Target: a SpoIIAA-like protein from Prolixibacteraceae.

Target sequence: MLSSSENLHIIESLGLIIVSHNNLLDQQSVERVITDLKSNPFFRKEYSILIDIRKANTGLNFAEIEDLSQFVFDHIDDTGLNKFAILASESLLNKAVQYVRSYKHSSKYQVFSALEPAMHWLKVPQDRKPQIELKLGYLSR

Starting nanobody, numbered sequentially along the chain: QLQLVESGGGLVQAGGSMRLSCAASRNIYFLSVGWHRQAPGKQRELVAKIYGRLIDYADSVKGRFTISRDNTKNTVYLQMNSLKVEDTAVYYCAAGRGRSPPGYWGQGTQVTVSS

Modelled complex:
């Protein structure tokens, strides 16, 4: 029943969690995703996660973005998930790579600007791309 | 560039209650924010800390003290109930990024519990 929420969907057949932030990336949206993930009955620690922030708007100044980045890493690491693909816009790509590389568990994370390379890294079959794009489009409404 | 300003300290009789406030100059929700205290002749010790939904208390204050925050006011509170003379100390608000030691400190506010 509850395989999805406003920002999160779980595709059990792929062992894949999809998260999308299409508007303001703020404390409520981050907290909602973490809460929804921890309370989701279909959540499994062995699943991979795809986080799409290509359309996200932070509304935060530079220092607040750094605070948010560390907060997100600390609280997502507590979930126990092992493989995180981050889809970032071209304008955010370099910053996202820098934050991932500076994080103590950086091997769990990889940043991409396109869905296909992210799916490859997550070992998700490429013929499932239309299904994933459909879910990302729905979540990003 | 974070400023922290404590208020609410003072003199209280043992068994009494007191609320401390820590006002921050910017959004602190994503920071680890908490209270430390230093009694005369003692080292500064963590009292309570809040980091997102994670809350941690020193054993000596569990069940008596409650940390909370109001994100709309960028303020963190420490509600202190059932105060003991041993709670007498200067209380400092402190904030930091992640789980690292705090990088920002307030000026401190004196709490004195009389018997």
């Amino acid at each position: 029943m509850l395989s999805s929420s406003e920002n999160l969907h779980i595709i059990e057949s792929l062992g894949l969690i999809i998260v999308s932030h299409n508007n303001l990336l703020d404390q409520q949206s981050v907290e909602r995703v973490i809460t929804d993930l921890k309370s989701n009955p279909f959540f499994r620690k062995e699943y991979s996660i795809l986080i799409d922030i290509r359309k996200a708007n932070t509304g935060l100044n530079f220092a607040e973005i750094e605070d948010l980045s560390q907060f997100v890493f600390d609280h997502i690491d507590d979930t126990g998930l092992n493989k995180f693909a981050i889809l970032a816009s071209e304008s955010l790509l370099n910053k996202a790579v820098q934050y991932v590389r500076s994080y103590k568990h950086s091997s769990k994370y990889q940043v991409f600007s396109a869905l296909e390379p992210a799916m490859h890294w997550l070992k998700v079959p490429q013929d499932r791309k239309p299904q994933i794009e459909l879910k990302l489009g729905y979540l990003s409404r | 560039q974070l400023q922290l300003v404590e208020s609410g300290g003072g003199l209280v009789q043992a068994g009494g209650s007191m609320r401390l406030s820590c006002a921050a100059s910017r959004n602190i929700y994503f920071l680890s924010v908490g209270w430390h205290r230093q009694a005369p002749g003692k080292q500064r010790e963590l009292v309570a800390k809040i980091y997102g939904r994670l809350i941690d208390y020193a054993d000596s204050v569990k069940g008596r003290f409650t940390i909370s925050r109001d994100n709309t006011k960028n303020t963190v509170y420490l509600q202190m109930n059932s105060l003991k003379v041993e709670d007498t100390a200067v209380y400092y608000c402190a904030a930091g990024r992640g789980r690292s030691p705090p990088g920002y400190w307030g000026q401190g506010t004196q709490v004195t519990v009389s018997s």

All structures and binding effects described here were computed; none was measured in an experiment.

## Variant 1: F30->V

The CDR1 substitution F30->V left predicted affinity essentially unchanged, and the starting design remained the reference. F30 had rested against target D26, Q27, D67, L68 and F71; valine still reached Q27, D67 and F71. Binder R26 and R99 also lost their salt bridges, so the contacts alone did not explain the tolerance.

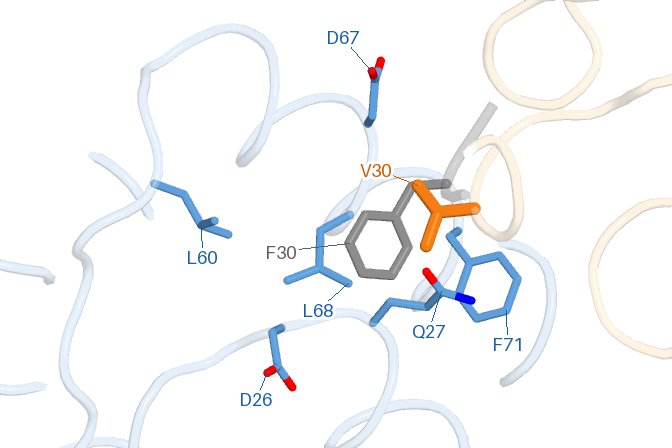
F30->V beside target Q27, D67, L68 and F71, with the old side chain gray, the new one orange and target residues blue. Here and below, any dashes link polar atoms that lie close in one sampled model; the text goes by what most predictions agree on, which may be fewer bonds.

## Variant 2: Y51->V

Y51->V in CDR2 gave a large predicted loss. The tyrosine had lain against target F71, D74 and H75 and hydrogen-bonded to D74. The variant could not be placed reliably, perhaps because valine has neither the reach nor the hydroxyl for this helical patch.

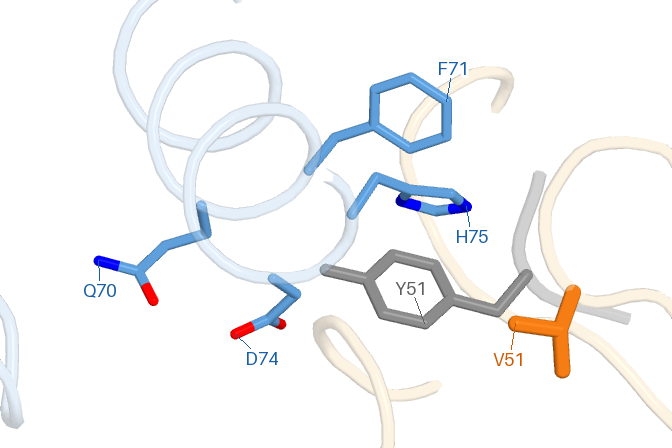
Y51->V with target Q70, F71, D74 and H75.

## Variant 3: Y51->N, R97->Y

Together, Y51->N and R97->Y were predicted to diminish binding sharply. No dependable bound arrangement emerged. The pair removed both the ring at binder position 51 and the CDR3 charge that had paired with target E66 and D67; either could have been responsible.

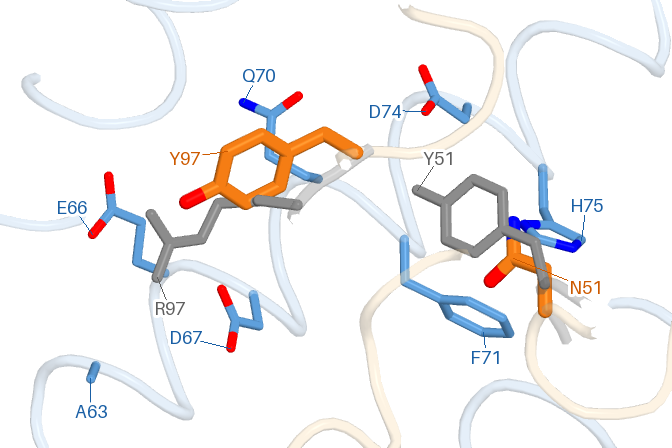
Y51->N and R97->Y near target E66, D67, F71, D74 and H75.

## Variant 4: L31->T, R97->G

With L31->T and R97->G, predicted affinity decreased steeply, and the binding geometry was uncertain. Binder L31 had touched target D67, while R97 had formed salt bridges with E66 and D67. Losing a positive charge beside these acids was a plausible cause, though it was not isolated.

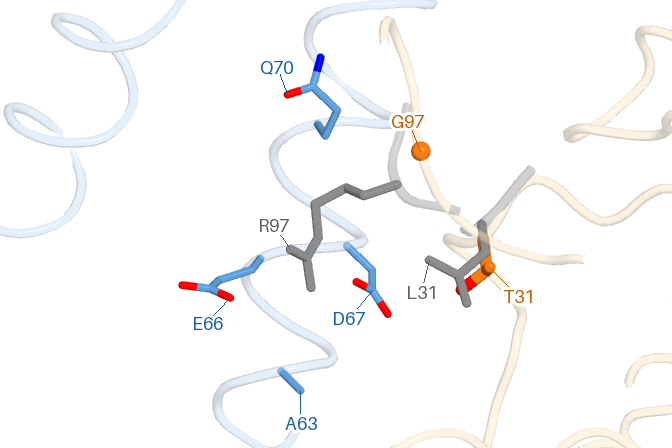
L31->T and R97->G, overlaid on the reference pose, with target E66, D67 and Q70.

## Variant 5: F30->Y, L31->H

F30->Y with L31->H produced a predicted loss. Y30 kept most of the phenylalanine's packing and added a hydrogen bond to the target Q27 backbone, but H31 only grazed target D67. Binder R26 lost its salt bridge to D67, and binder R99 approached the like-charged target K104. These costs may have outweighed the new bond.

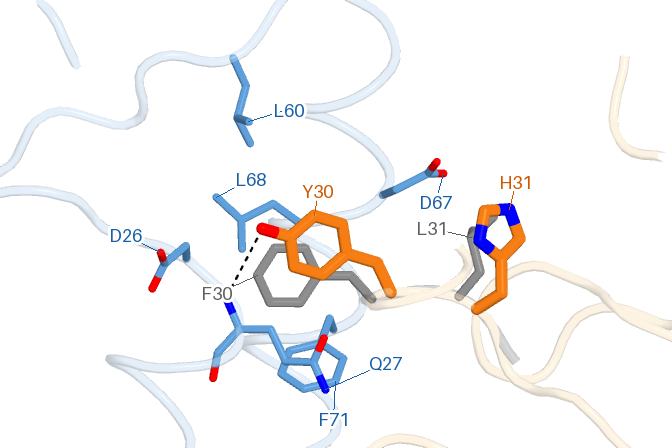
F30->Y and L31->H among target Q27, D67, L68 and F71.

## Variant 6: S32->T, L54->F

S32->T with L54->F produced a predicted gain, and this variant became the reference. Binder position 32 made no consistent target contact before or after, and F54 lay against target H75 as leucine had. The contacts offered no explanation, and neither substitution could be credited alone.

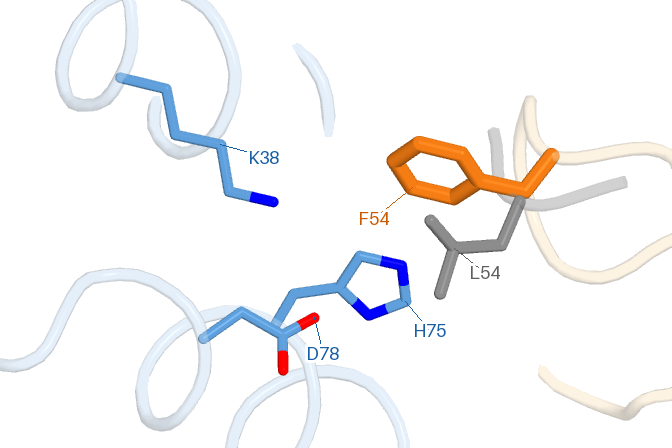
L54->F with target K38, H75 and D78.

## Variant 7: R97->G, R99->N

The CDR3 substitutions R97->G and R99->N greatly decreased predicted affinity and left no trustworthy model of the complex. The arginines had formed salt bridges, R97 with target E66 and D67, and R99 with target D78. Neutral replacements presumably suited this acidic surface poorly.

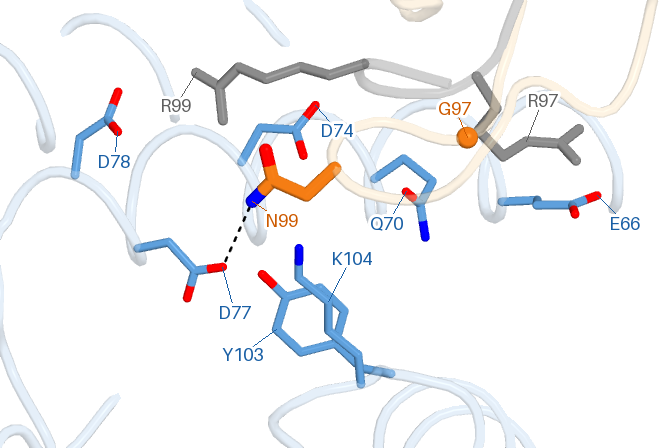
R97->G and R99->N near target E66, Q70, D74 and D78.

## Variant 8: Y29->Q

Y29->Q in CDR1 was predicted to boost binding and was carried into the reference. Tyrosine had contacted target Q27 and F71 and hydrogen-bonded to E31. Glutamine instead settled against target D26 and Q27, bonding to the Q27 backbone. Binder F30 also gained contact with target D26, and binder R53 a backbone hydrogen bond with target E31. A slimmer, flexible polar side chain may have let its neighbors seat better.

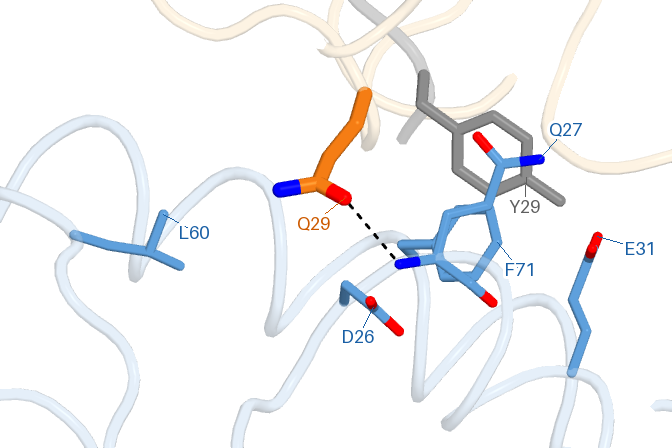
Y29->Q beside target D26, Q27, E31 and F71.

## Variant 9: R26->K, F30->M

Combining R26->K with F30->M brought a large predicted loss, with no reliable placement on the target. Binder R26 had paired with target D67, and F30 had filled the site around target L68 and F71. Keeping a positive charge and a hydrophobic side chain was not enough, suggesting that shape mattered too.

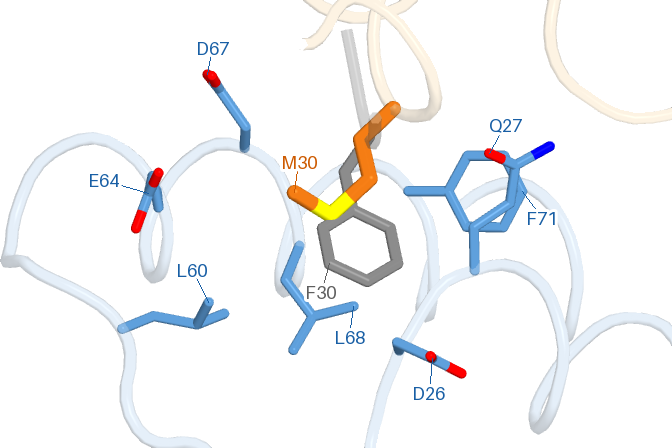
F30->M with target Q27, L60, D67, L68 and F71.

## Variant 10: R26->K, F30->S

Predicted affinity fell heavily when R26->K was paired with F30->S. The new contacts could not be established, but serine offers little of phenylalanine's nonpolar surface. Since valine had earlier been tolerated at binder position 30, the lysine shared with the previous variant was also suspect.

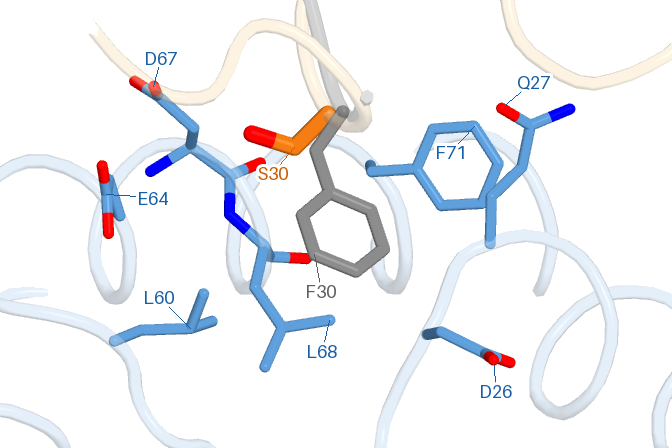
F30->S, superimposed on the reference pose, near target Q27, D67, L68 and F71.

## Variant 11: R26->H

With R26->H alone, the modelled interface deteriorated severely. The salt bridge to target D67 disappeared, histidine found no lasting contact, and binder N27 lost its backbone hydrogen bond with target E64. Extra hydrogen bonds at binder Y51 did not compensate. Histidine, shorter and mostly neutral, probably could not replace arginine's long reach and charged guanidinium group.

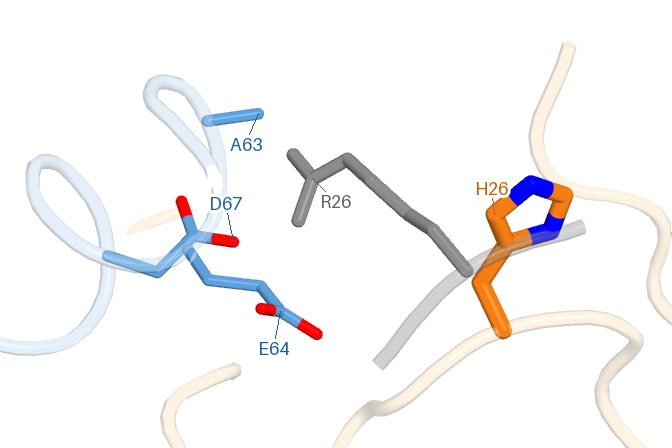
R26->H beside target A63, E64 and D67.

## Variant 12: Y51->L, D56->T

Y51->L and D56->T were predicted to diminish binding. Leucine retained packing against target F71 and H75 but lost both the contact and the hydrogen bond with D74. Binder position 56 had no steady target partner in either form, making position 51 the likelier cause. The retained packing may explain why the loss was milder than with valine.

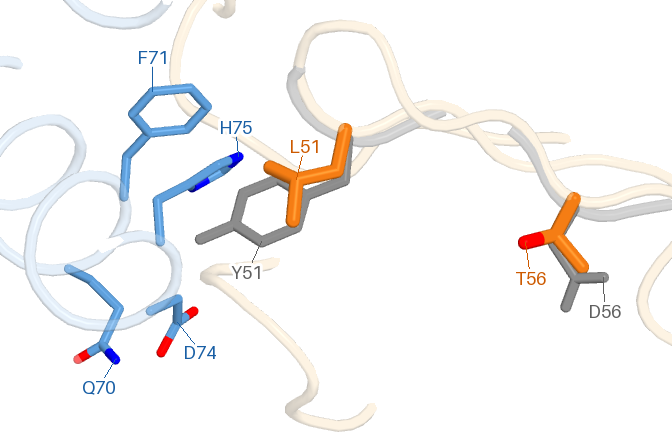
Y51->L and D56->T with target Q70, F71, D74 and H75.

## Variant 13: F30->H, R97->K

F30->H plus R97->K resulted in a major predicted loss, and the bound orientation was unresolved. Histidine may have been too polar for target L68 and F71, or lysine may have failed to reproduce arginine's salt bridges with target E66 and D67.

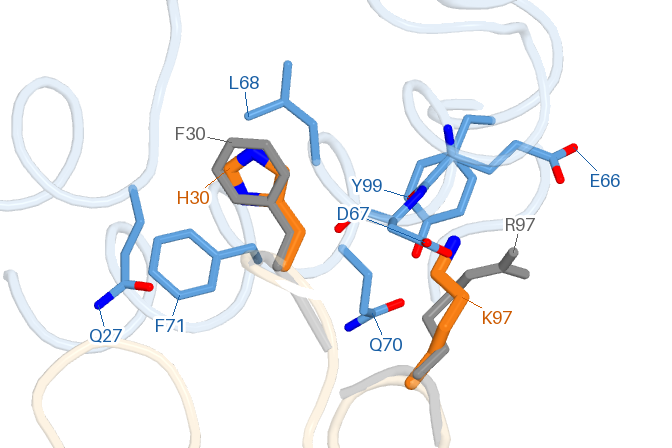
F30->H and R97->K, laid onto the reference pose, with target E66, D67, L68 and F71.

## Variant 14: F54->L, G98->R

F54->L and G98->R increased predicted affinity, and both entered the reference. Binder F54 had only brushed target H75, and the restored leucine made no steady contact. Where G98 had skimmed target Q70 and D74, R98 formed a salt bridge with D78. That bridge was the likelier source of the gain, although binder R97 lost its pairing with target E66.

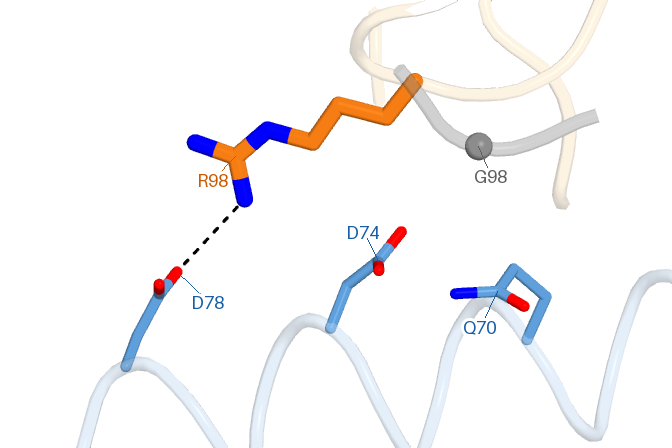
G98->R near target Q70, D74 and D78.

## Variant 15: G52->S, R53->E

The modelled interface deteriorated with G52->S and R53->E in CDR2. Serine added hydrogen bonds with target Q27 and E31 and packing against F71. However, R53's salt bridge to target E31 and hydrogen bond to T35 vanished, and E53 put a negative charge beside E31. Repulsion plausibly contributed, as may binder Y51's lost packing against target D74.

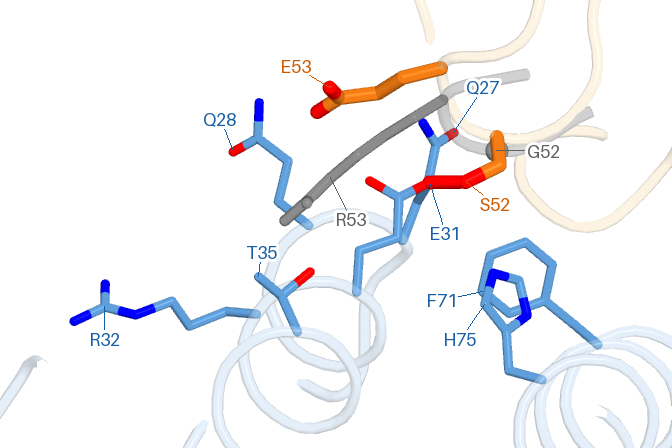
G52->S and R53->E among target Q27, E31, T35 and F71.

## Variant 16: G52->Y

G52->Y was predicted to diminish binding greatly. Glycine had scarcely met target Q27, E31 and F71; tyrosine pressed against them and hydrogen-bonded to E31. Yet binder F30 lost packing with target L60, Y51 lost packing with D74, and R53 lost its backbone bond with E31. The added bulk appeared to displace its neighbors.

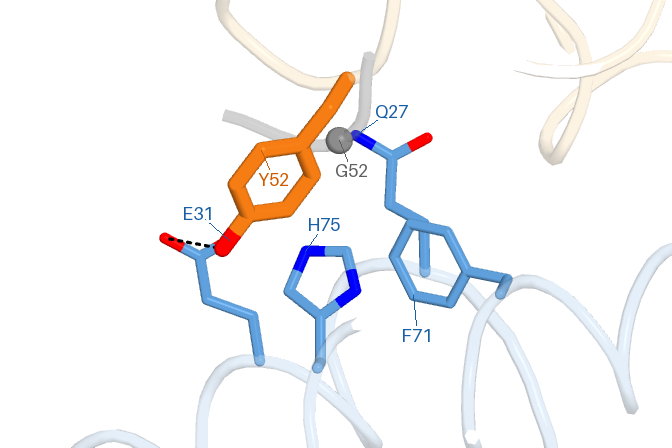
G52->Y beside target Q27, E31, F71 and H75.

## Variant 17: R26->P, R97->S

R26->P with R97->S caused a steep predicted loss, leaving no credible bound model. Both arginines had formed salt bridges with target D67, and R97 had also contacted target Q70 and Y99. Neither replacement is charged, so D67 was probably left without a partner.

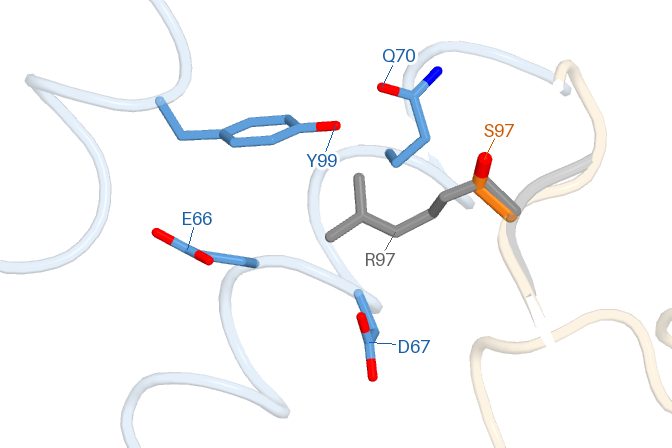
R97->S, overlaid on the reference pose, with target E66, D67, Q70 and Y99.

## Final design and target preferences

The best design overall was variant 14: QLQLVESGGGLVQAGGSMRLSCAASRNIQFLTVGWHRQAPGKQRELVAKIYGRLIDYADSVKGRFTISRDNTKNTVYLQMNSLKVEDTAVYYCAAGRRRSPPGYWGQGTQVTVSS

It differed from the start by Y29->Q, S32->T and G98->R, with position 54 back at leucine. Its predicted gain over the start was large, and its interface was modelled with moderate confidence.

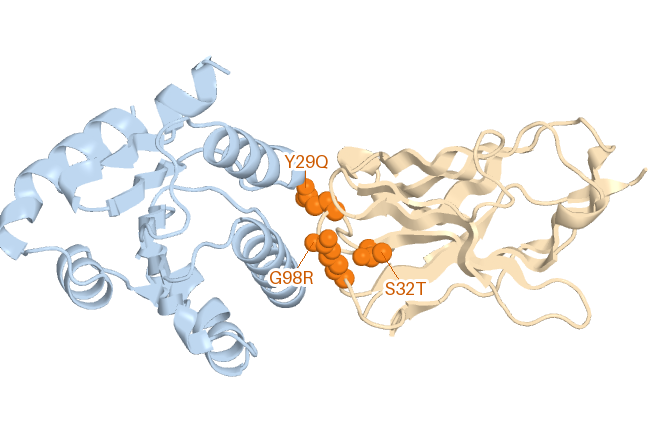
The final complex, with the target pale blue, the binder pale orange and side chains that differ from the start as orange spheres.

The predictions favored binder arginines facing the target's acidic helices: R26 and R97 at D67, R53 at E31, and R98 at D78. Only R26 was tested alone, but every variant replacing R26, R53 or R97 lost predicted affinity, including those with lysine.

Around target F71, they favored a hydrophobic residue at binder position 30, where phenylalanine was kept and valine tolerated, and tyrosine at 51, which combined packing with a hydrogen bond to target D74. Glutamine suited position 29, bonding to the target Q27 backbone, and glycine fared best at 52. Binder N27, L31 and framework N71 supplied further contacts with target E64, D67 and Q27, respectively.

The predictions argued against removing the arginines at target D67, shortening binder Y51, placing an acid opposite target E31, or adding bulk at binder position 52, where new contacts came at the expense of existing ones.